Interviewer: The target is a STAS domain-containing protein from Actinomycetota: MVDFHDEPPFLRCSGDEDRTTQSRRRRALSRALRARGELVVDLSELAWADASLMLDLMMVARRLRQVGHGMVLRGAQPQIARLIELVGLHRLPGVRVEPAPA

The starting binder is an antibody Fv: VH: QVQLQQSGPRLVRPSQTLSLTCAISGDSISNNLVYWSWIRQSPSRGLEWLGRTLIVLGIWNDYAVSVKSRITVNPDTSRNQFTLQLNSVTPEDTALYYCARGLQDDGVPTDAFDYWGQGTLVTVSS VL: QSALTQPASVSGSPGQSITISCTGTSSDVEELPLVSWYQQHPDKAPKVLLYEVNERPSGVSSRFSGSKSGNTASLTISGLQAEDQADYHCSSVIDIDTIVFGGGTKLTVL

A model of the two together, with the target as the first chain:
Amino acid sequence: MVDFHDEPPFLRCSGDEDRTTQSRRRRALSRALRARGELVVDLSELAWADASLMLDLMMVARRLRQVGHGMVLRGAQPQIARLIELVGLHRLPGVRVEPAPA
Amino acid sequence: QVQLQQSGPRLVRPSQTLSLTCAISGDSISNNLVYWSWIRQSPSRGLEWLGRTLIVLGIWNDYAVSVKSRITVNPDTSRNQFTLQLNSVTPEDTALYYCARGLQDDGVPTDAFDYWGQGTLVTVSS
Amino acid sequence: QSALTQPASVSGSPGQSITISCTGTSSDVEELPLVSWYQQHPDKAPKVLLYEVNERPSGVSSRFSGSKSGNTASLTISGLQAEDQADYHCSSVIDIDTIVFGGGTKLTVL
Repeated sequence: MVDFHDEPPFLRCSGDEDRTTQSRRRRALSRALRARGELVVDLSELAWADASLMLDLMMVARRLRQVGHGMVLRGAQPQIARLIELVGLHRLPGVRVEPAPA
Repeated sequence: QVQLQQSGPRLVRPSQTLSLTCAISGDSISNNLVYWSWIRQSPSRGLEWLGRTLIVLGIWNDYAVSVKSRITVNPDTSRNQFTLQLNSVTPEDTALYYCARGLQDDGVPTDAFDYWGQGTLVTVSS
Repeated sequence: QSALTQPASVSGSPGQSITISCTGTSSDVEELPLVSWYQQHPDKAPKVLLYEVNERPSGVSSRFSGSKSGNTASLTISGLQAEDQADYHCSSVIDIDTIVFGGGTKLTVL
């Protein structure tokens, strides 16, 4: 599941997110594209994802950068952190990674 | 230098399958996060994006709604090429067909196309 | 019907500046700042001029610039030259993963 919350801008990713769920997250991503400040992406409850979620997040990060906002990746579990590294999401300008919460 | 060389038949009968091939040199079909697309052009509809393929941890395809039920785009890593198959063609599928490479910016895919094939004019007629 | 509307033709004289518009016809186009512009000479494939509204690939002249206001993007060509006579196409993204093109604009240099 992918949910967007405003004030402050916050995108929560949980459960399993893949190509089959891509259309379901479209509204949340559309709202995140309009964030008026730094977007926190909470990955702490995301158990599994494929490249489709990473590609969507990369596009969101690029658009936020065009309007002067960053993206923070928070709490990725080891399997998600590995996927982030493989696609290079953490290397994008304006993207920073925080460690998983204790 | 990246080059895209197209091949395939130029005349297809109605109800048959249109098949085109795009051979890539100077780059790889499996290049990290590079989309490969098919686009067609006709006087009545202008440029029309048909679909694309991406190889990253598997094969990922996106297709235009107008052709989604009839189209398949397949990458072929062993031949460094990708194909278009469009089933059940009609005269309205008559067009100049292009393959194109997705432009990358800082290793991130964009929705623009920086290299295009030479074009293949396909006529659908009995 | 194209999701992006362009004027069918525009004209200008050498040395002038001209602007070509690209207007979204649905709310989906208005949500994304991912407009690209292409130049196409007769019997040739399109060549990218700009992407993401105003980003210029290496090797594209600074005479080509882009802007966006609301649901309308614009390509401006300054210092118009005879070789600028061509067709110009805009494109954008809908539904995050679908690319659409405008109908094209024929530029005539007088």

Designer: Every structure and binding effect here is computed by a prediction model, not measured.

Interviewer: Take H:Asp105→Gly, numbering sequentially along each chain, with H: and L: for the binder's heavy and light chains and no prefix for the target. How would it fare against the start?

Designer: H:Asp105, in CDR-H3, has no lasting contact with the target. The candidate is likely on par, so the start remains the current lead. Glycine makes no lasting contact either, which suggests little is at stake here.

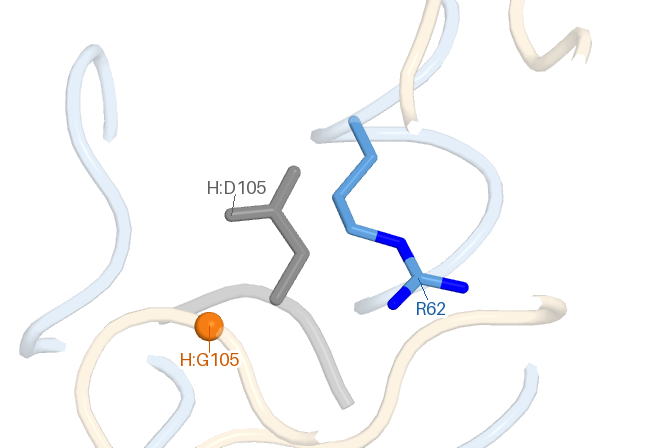
H:Asp105→Gly near Arg62, with the old side chain gray, the new one orange and target residues blue. Only one of the repeated predictions is pictured each time, with dashes for its possible hydrogen bonds; the text follows the consensus of the predictions, so the two can differ.

Interviewer: If we make H:Trp60→Tyr, do we lose affinity?

Designer: This CDR-H2 tryptophan rests against Arg19, Asp50 and Ala51. Predicted affinity is kept, but with no gain the edit is set aside. Tyrosine touches Asp50, Ala51, Ser52 and Leu55 and hydrogen-bonds to the Ala51 backbone. It leaves Arg19, so gains and losses may cancel.

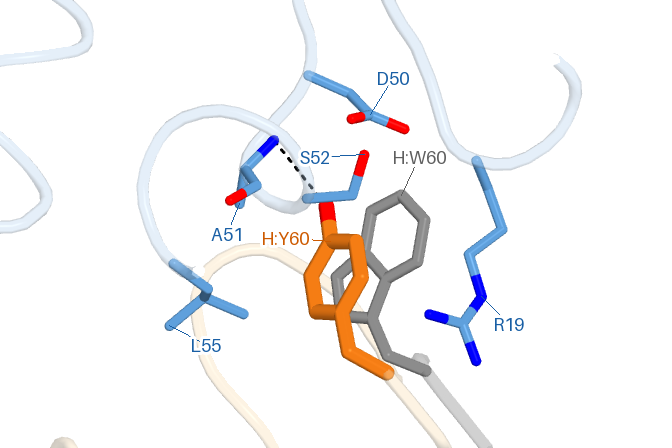
H:Trp60→Tyr with Arg19, Asp50, Ala51, Ser52 and Leu55.

Interviewer: H:Val108→Asp: good idea or bad idea for binding?

Designer: The valine, in CDR-H3, sits against Leu92. Bad idea; predicted binding drops. Aspartate only grazes Leu92 and Pro93. A charged group probably pays to shed water beside these nonpolar residues and gets little back.

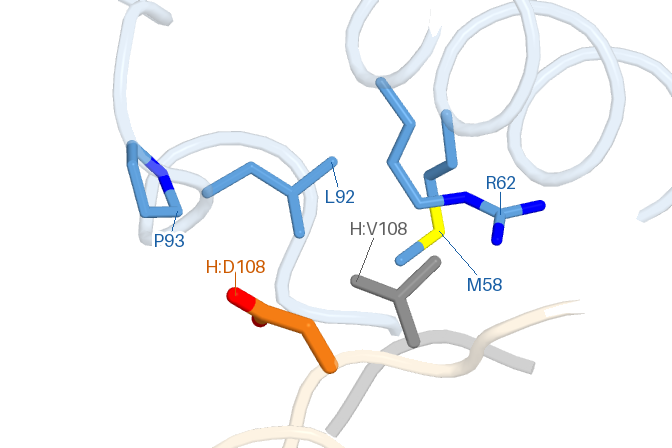
H:Val108→Asp with Met58, Arg62, Leu92 and Pro93.

Interviewer: Were the binder to carry H:Val108→Phe, how would it compare?

Designer: Again we replace the valine touching Leu92. This one is likely better, and becomes the current lead. Phenylalanine reaches Ala61, Arg62, Leu92 and Pro93, so the larger ring seems to cover a patch that valine only partly fills. Elsewhere, H:Val56 meets Leu55, L:Glu52 meets Gln66, and H:Asp106 forms a salt bridge with Arg65.

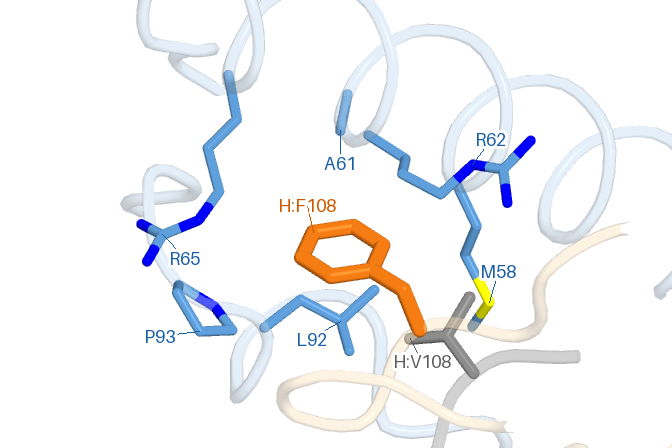
H:Val108→Phe with Ala61, Arg62, Arg65, Leu92 and Pro93.

Interviewer: Does H:Val56→Lys cost us affinity?

Designer: That CDR-H2 valine lies against Leu55 and Val87. Yes, predicted affinity falls. Lysine keeps Val87 and hydrogen-bonds to its backbone, but leaves Leu55, while H:Leu33 loses Met58. The new bond apparently cannot repay the lost hydrophobic contact.

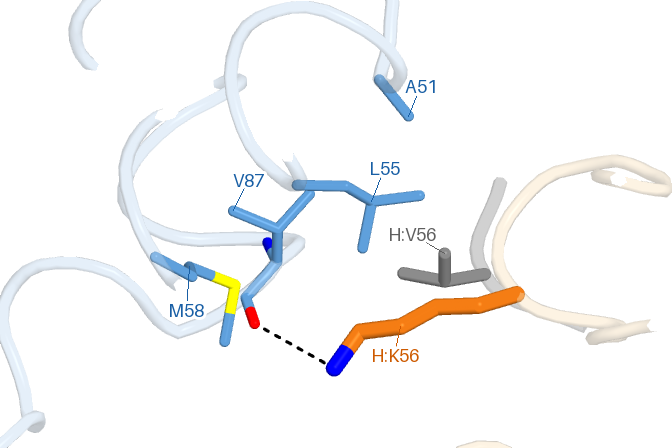
H:Val56→Lys with Ala51, Leu55, Met58 and Val87.

Interviewer: Is H:Phe108→Ile a good or bad idea?

Designer: The ring currently covers Ala61, Arg62, Leu92 and Pro93. Bad idea; modelled binding drops. Isoleucine retains only Arg62 and Leu92, and the H:Asp106 salt bridge to Arg65 goes, although L:Glu30 gains one with Arg34. Being hydrophobic seems insufficient here without the ring's reach.

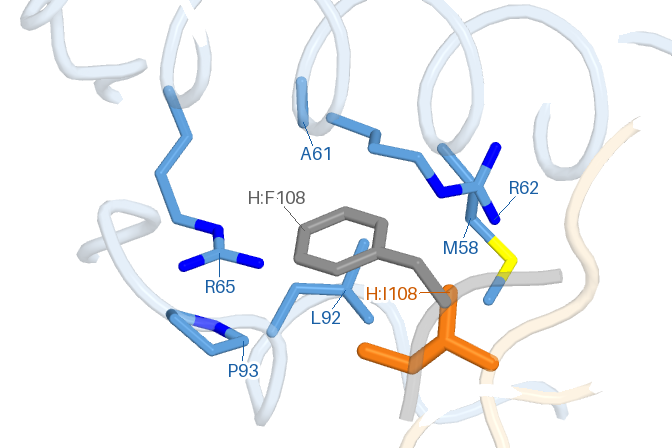
H:Phe108→Ile with Ala61, Arg62, Arg65, Leu92 and Pro93.

Interviewer: How would H:Pro109→Glu fare against the current lead?

Designer: This CDR-H3 proline hydrogen-bonds through its backbone to Arg62. The candidate is likely far worse. No reliable bound arrangement emerges, so there are no new contacts to interpret. Proline restricts the backbone, and it may hold the loop in a shape that fits the target.

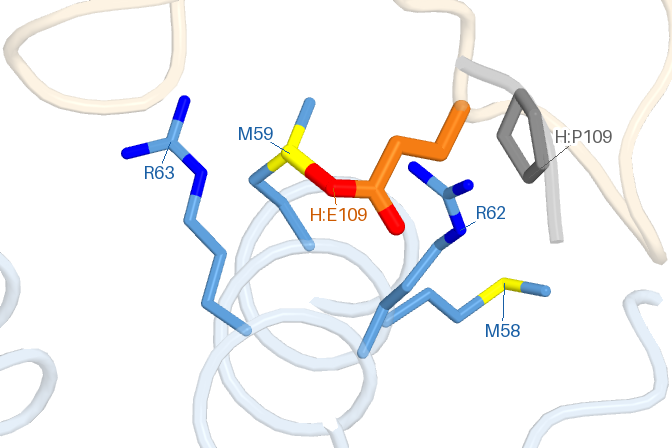
H:Pro109→Glu with Met58, Met59, Arg62 and Arg63.

Interviewer: If we make L:Asp95→Phe, does affinity suffer?

Designer: The aspartate, in CDR-L3, makes a backbone hydrogen bond to Arg26. No, affinity is expected to hold, and the current lead stays. The bond survives, plausibly because it needs no particular side chain, and the ring leans on Arg26. H:Phe108 and H:Pro109 pick up Met58 while H:Trp60 loses Arg19, with no evident net benefit.

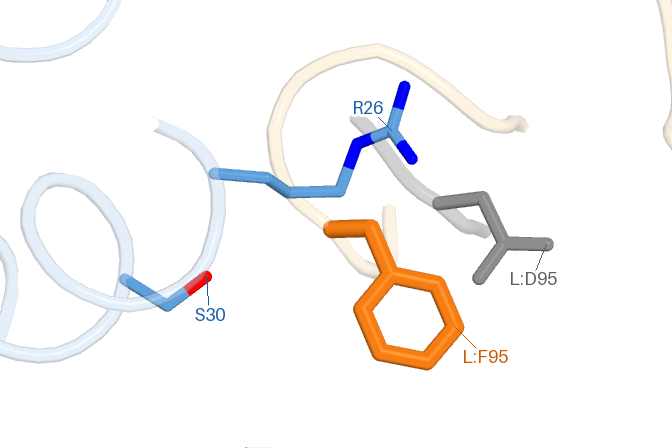
L:Asp95→Phe with Arg26 and Ser30.

Interviewer: H:Pro109→Leu: good or bad for binding?

Designer: This replaces the proline whose backbone bonds to Arg62. Bad; predicted binding drops sharply. The model cannot place the binder with confidence. Since uncharged leucine fares as poorly as glutamate, losing proline's constraint is a likelier cause than charge.

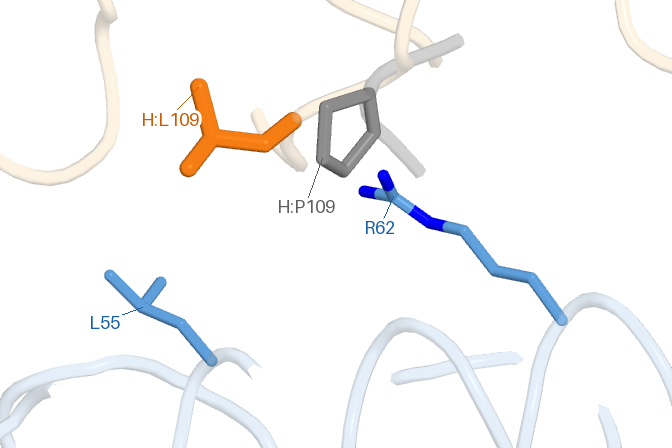
H:Pro109→Leu with Leu55 and Arg62.

Interviewer: Were the binder to carry H:Asp111→Tyr, where would it stand?

Designer: This CDR-H3 aspartate only brushes Arg62 and Arg63. The candidate is likely better, and takes over as the current lead. Tyrosine settles against Met59, and H:Phe108 shifts from Ala61 and Arg62 to Met58 and Arg91. Aromatic rings pair well with methionine, which may outweigh H:Lys68 now lying near the similarly charged Arg26.

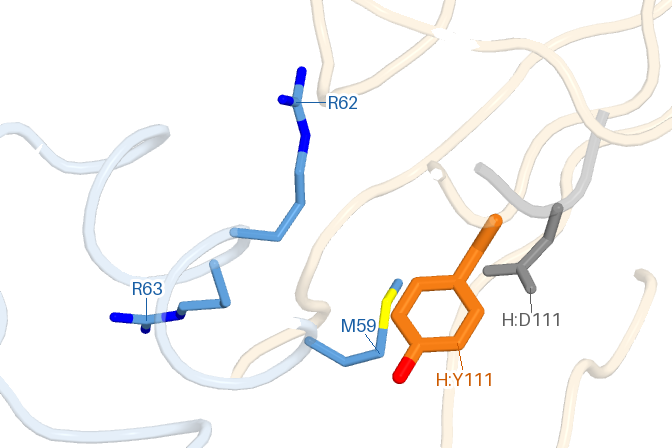
H:Asp111→Tyr with Met59, Arg62 and Arg63.

Interviewer: With that tyrosine in place, do we lose affinity from H:Phe108→Ile?

Designer: The phenylalanine now touches Met58, Arg91, Leu92 and Pro93. Yes, computed affinity falls steeply. Isoleucine holds only Met58 and Leu92. The H:Asp106 salt bridge to Arg65 disappears again, as does the backbone bond from L:Val93 to Arg34. The ring may help seat the binder beyond its own patch.

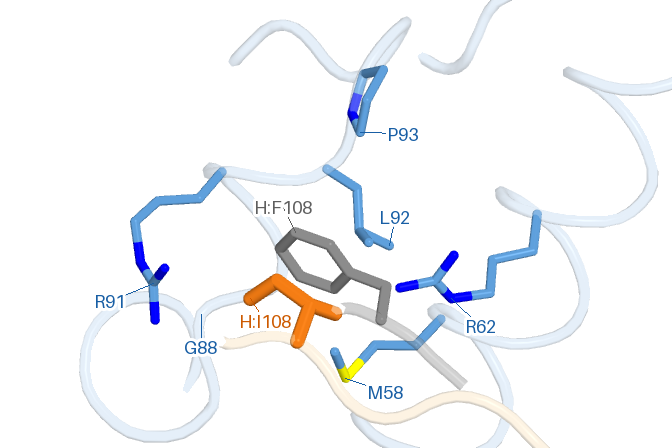
H:Phe108→Ile with Met58, Arg91, Leu92 and Pro93.

Interviewer: And H:Trp60→Tyr on this background, good idea or bad?

Designer: Here tryptophan contacts Arg19, Asp50, Ala51, Ser52 and Leu55. Good idea; predicted affinity rises, and this becomes the current lead. Tyrosine keeps all those neighbours and adds a hydrogen bond to the Ala51 backbone. Elsewhere, L:Glu30 gains a backbone bond to Arg34, H:Phe108 loses Pro93, and L:Lys68 nears the positive Arg63. Tyrosine retains Arg19 this time, which may explain why a previously neutral edit helps.

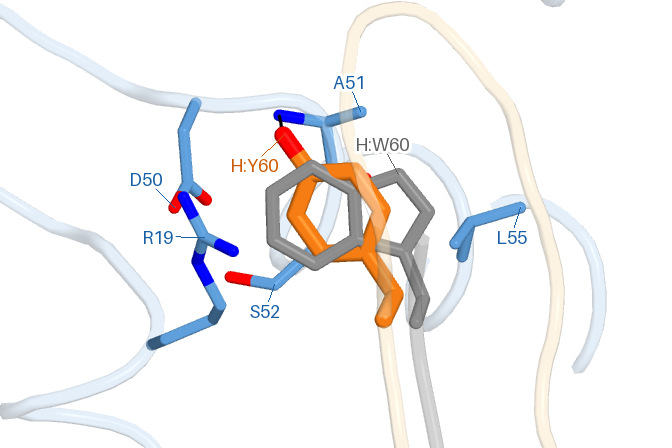
H:Trp60→Tyr with Arg19, Asp50, Ala51, Ser52 and Leu55.

Interviewer: How would a binder with H:Tyr35→Phe compare?

Designer: That CDR-H1 tyrosine just skims Leu55. The candidate is likely worse than the current lead. Phenylalanine has no persistent target contact, and the L:Glu30 bond to Arg34 is lost. The local contacts don't explain why removing the hydroxyl matters.

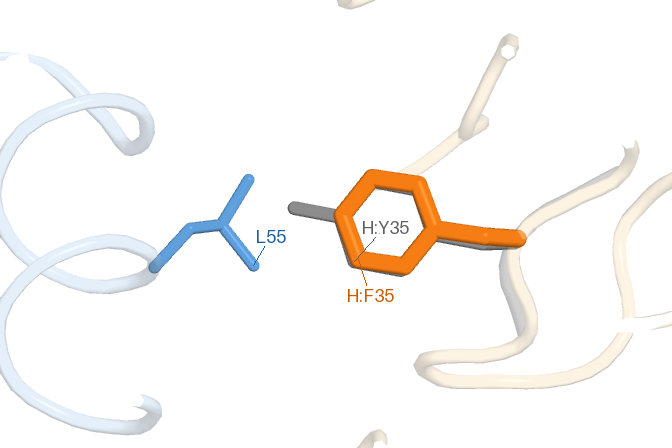
H:Tyr35→Phe with Leu55.

Interviewer: If we make H:Pro109→Trp, do we give up affinity?

Designer: The proline still has its backbone bond to Arg62. Yes, predicted affinity falls a long way. Tryptophan touches Met59, but that bond goes, along with hydrogen bonds from H:Ile59 to Arg19, H:Asp62 to Gln22 and L:Glu30 to Arg34. Such scattered losses fit the idea that proline shapes the loop and so positions the whole binder.

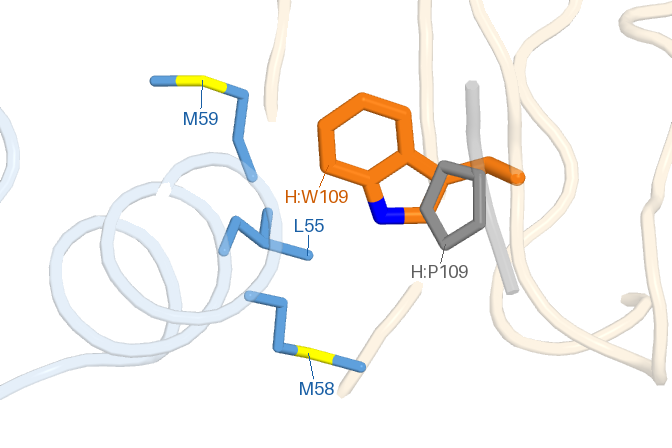
H:Pro109→Trp with Leu55, Met58 and Met59.

Interviewer: H:Thr110→Glu: good idea or bad?

Designer: The threonine, in CDR-H3, rests on Arg62. Bad idea; modelled binding drops. Glutamate forms a salt bridge with Arg62, but H:Asp105 loses its packing against that arginine, and H:Asp62 its bond to Gln22. Another acid may simply compete for an arginine that already has partners.

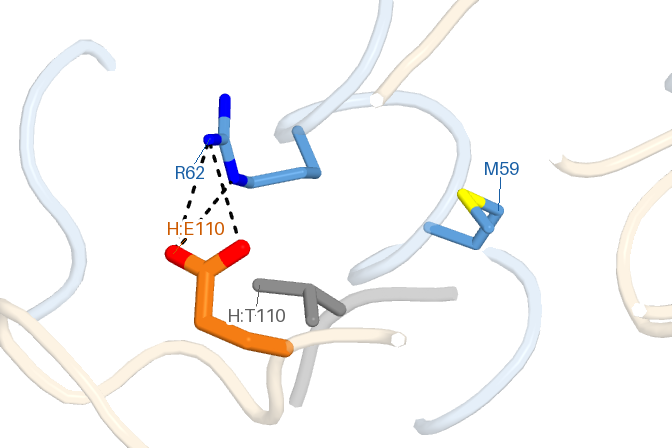
H:Thr110→Glu with Met59 and Arg62.

Interviewer: Were the binder to carry H:Phe108→Gln, how would it fare?

Designer: In the current lead, the ring lies against Met58, Arg91 and Leu92. The candidate is likely far worse. Glutamine keeps Met58 and Leu92, but H:Leu33 comes away from Met58, and both H:Val56 and H:Tyr60 from Leu55. A flexible polar side chain probably cannot anchor this region as the ring does.

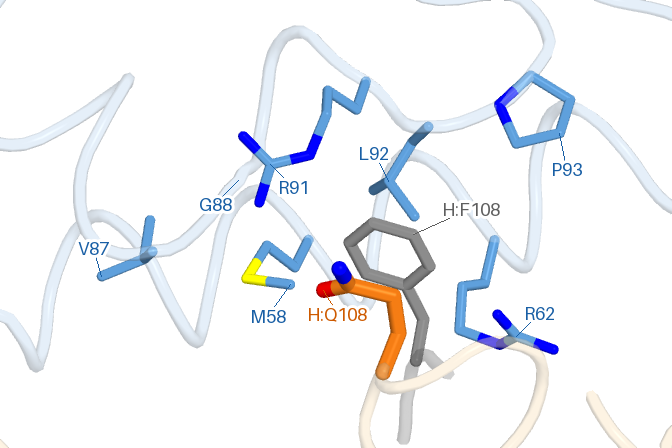
H:Phe108→Gln with Met58, Gly88, Arg91 and Leu92.

Interviewer: Do we lose affinity with H:Leu54→Ile?

Designer: This CDR-H2 leucine touches Leu55. No, we are predicted to gain it, and the candidate becomes the current lead. Isoleucine touches the same residue, while H:Val56 adds Ala51 and H:Phe108 adds Gly88. Its own contact doesn't explain the gain, though branching nearer the backbone may help its neighbours settle.

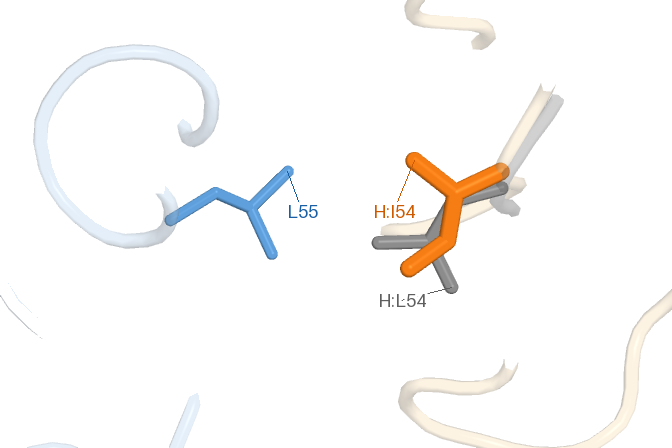
H:Leu54→Ile with Leu55.

Interviewer: With that isoleucine present, is H:Tyr35→Phe good or bad for binding?

Designer: The tyrosine still only grazes Leu55. Neither, really. Predicted binding holds steady, and the edit is not carried forward. Phenylalanine now sits against Leu55, but H:Tyr60 loses that contact, and L:Asp28 and L:Glu30 lose their backbone bonds to Arg34. The new packing, absent before, may offset those losses.

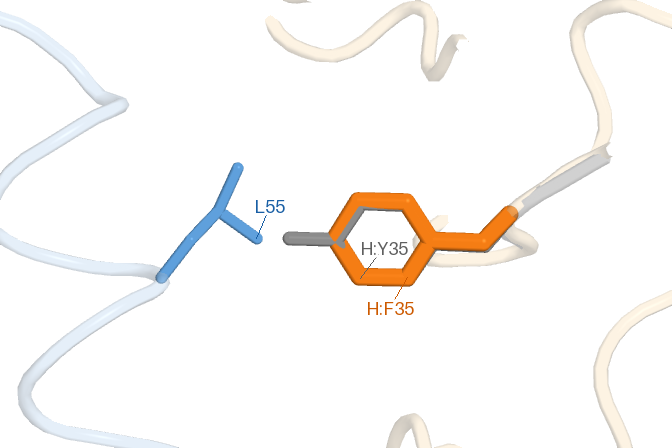
H:Tyr35→Phe with Leu55.

Interviewer: Which candidate comes out best overall?

Designer: The one with H:Leu54→Ile + H:Trp60→Tyr + H:Val108→Phe + H:Asp111→Tyr. It is predicted to bind far better than the start, with a confidently modelled interface.

Its sequence is: VH: QVQLQQSGPRLVRPSQTLSLTCAISGDSISNNLVYWSWIRQSPSRGLEWLGRTIIVLGIYNDYAVSVKSRITVNPDTSRNQFTLQLNSVTPEDTALYYCARGLQDDGFPTYAFDYWGQGTLVTVSS VL: QSALTQPASVSGSPGQSITISCTGTSSDVEELPLVSWYQQHPDKAPKVLLYEVNERPSGVSSRFSGSKSGNTASLTISGLQAEDQADYHCSSVIDIDTIVFGGGTKLTVL

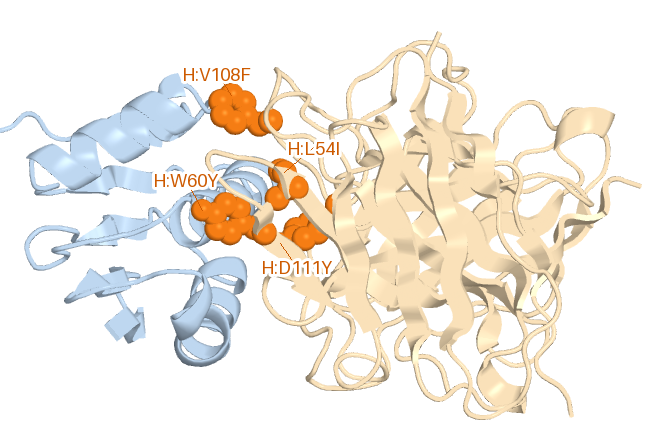
The whole final complex, with the target pale blue, the binder pale orange and side chains that differ from the start as orange spheres.

Interviewer: What does this target want from a binder?

Designer: The predictions favor hydrophobic and aromatic side chains over the helical surface at Leu55, Met58 and Met59 and the loop around Leu92. That means phenylalanine at H:108, tyrosine at H:111, isoleucine at H:54 and valine at H:56. They strongly favor proline at H:109, probably for loop shape. Tyrosine at H:60 helps in one background and is neutral in another, so an edit's value depends on the rest of the design.

Around that core, the modelled binder meets arginines with acids: H:Asp105 and L:Glu52 pair with Arg62, H:Asp106 with Arg65, L:Glu31 with Arg36, and L:Asp97 with Arg26. L:Ile96 adds packing against Leu29, Leu33 and Met59. No candidate isolates the worth of those contacts.

The predictions disfavor replacing H:Pro109, putting a smaller or polar residue at H:108, placing lysine at H:56, or adding another acid beside Arg62 at H:110. They favor keeping the nonpolar packing intact over trading it for a new hydrogen bond or salt bridge.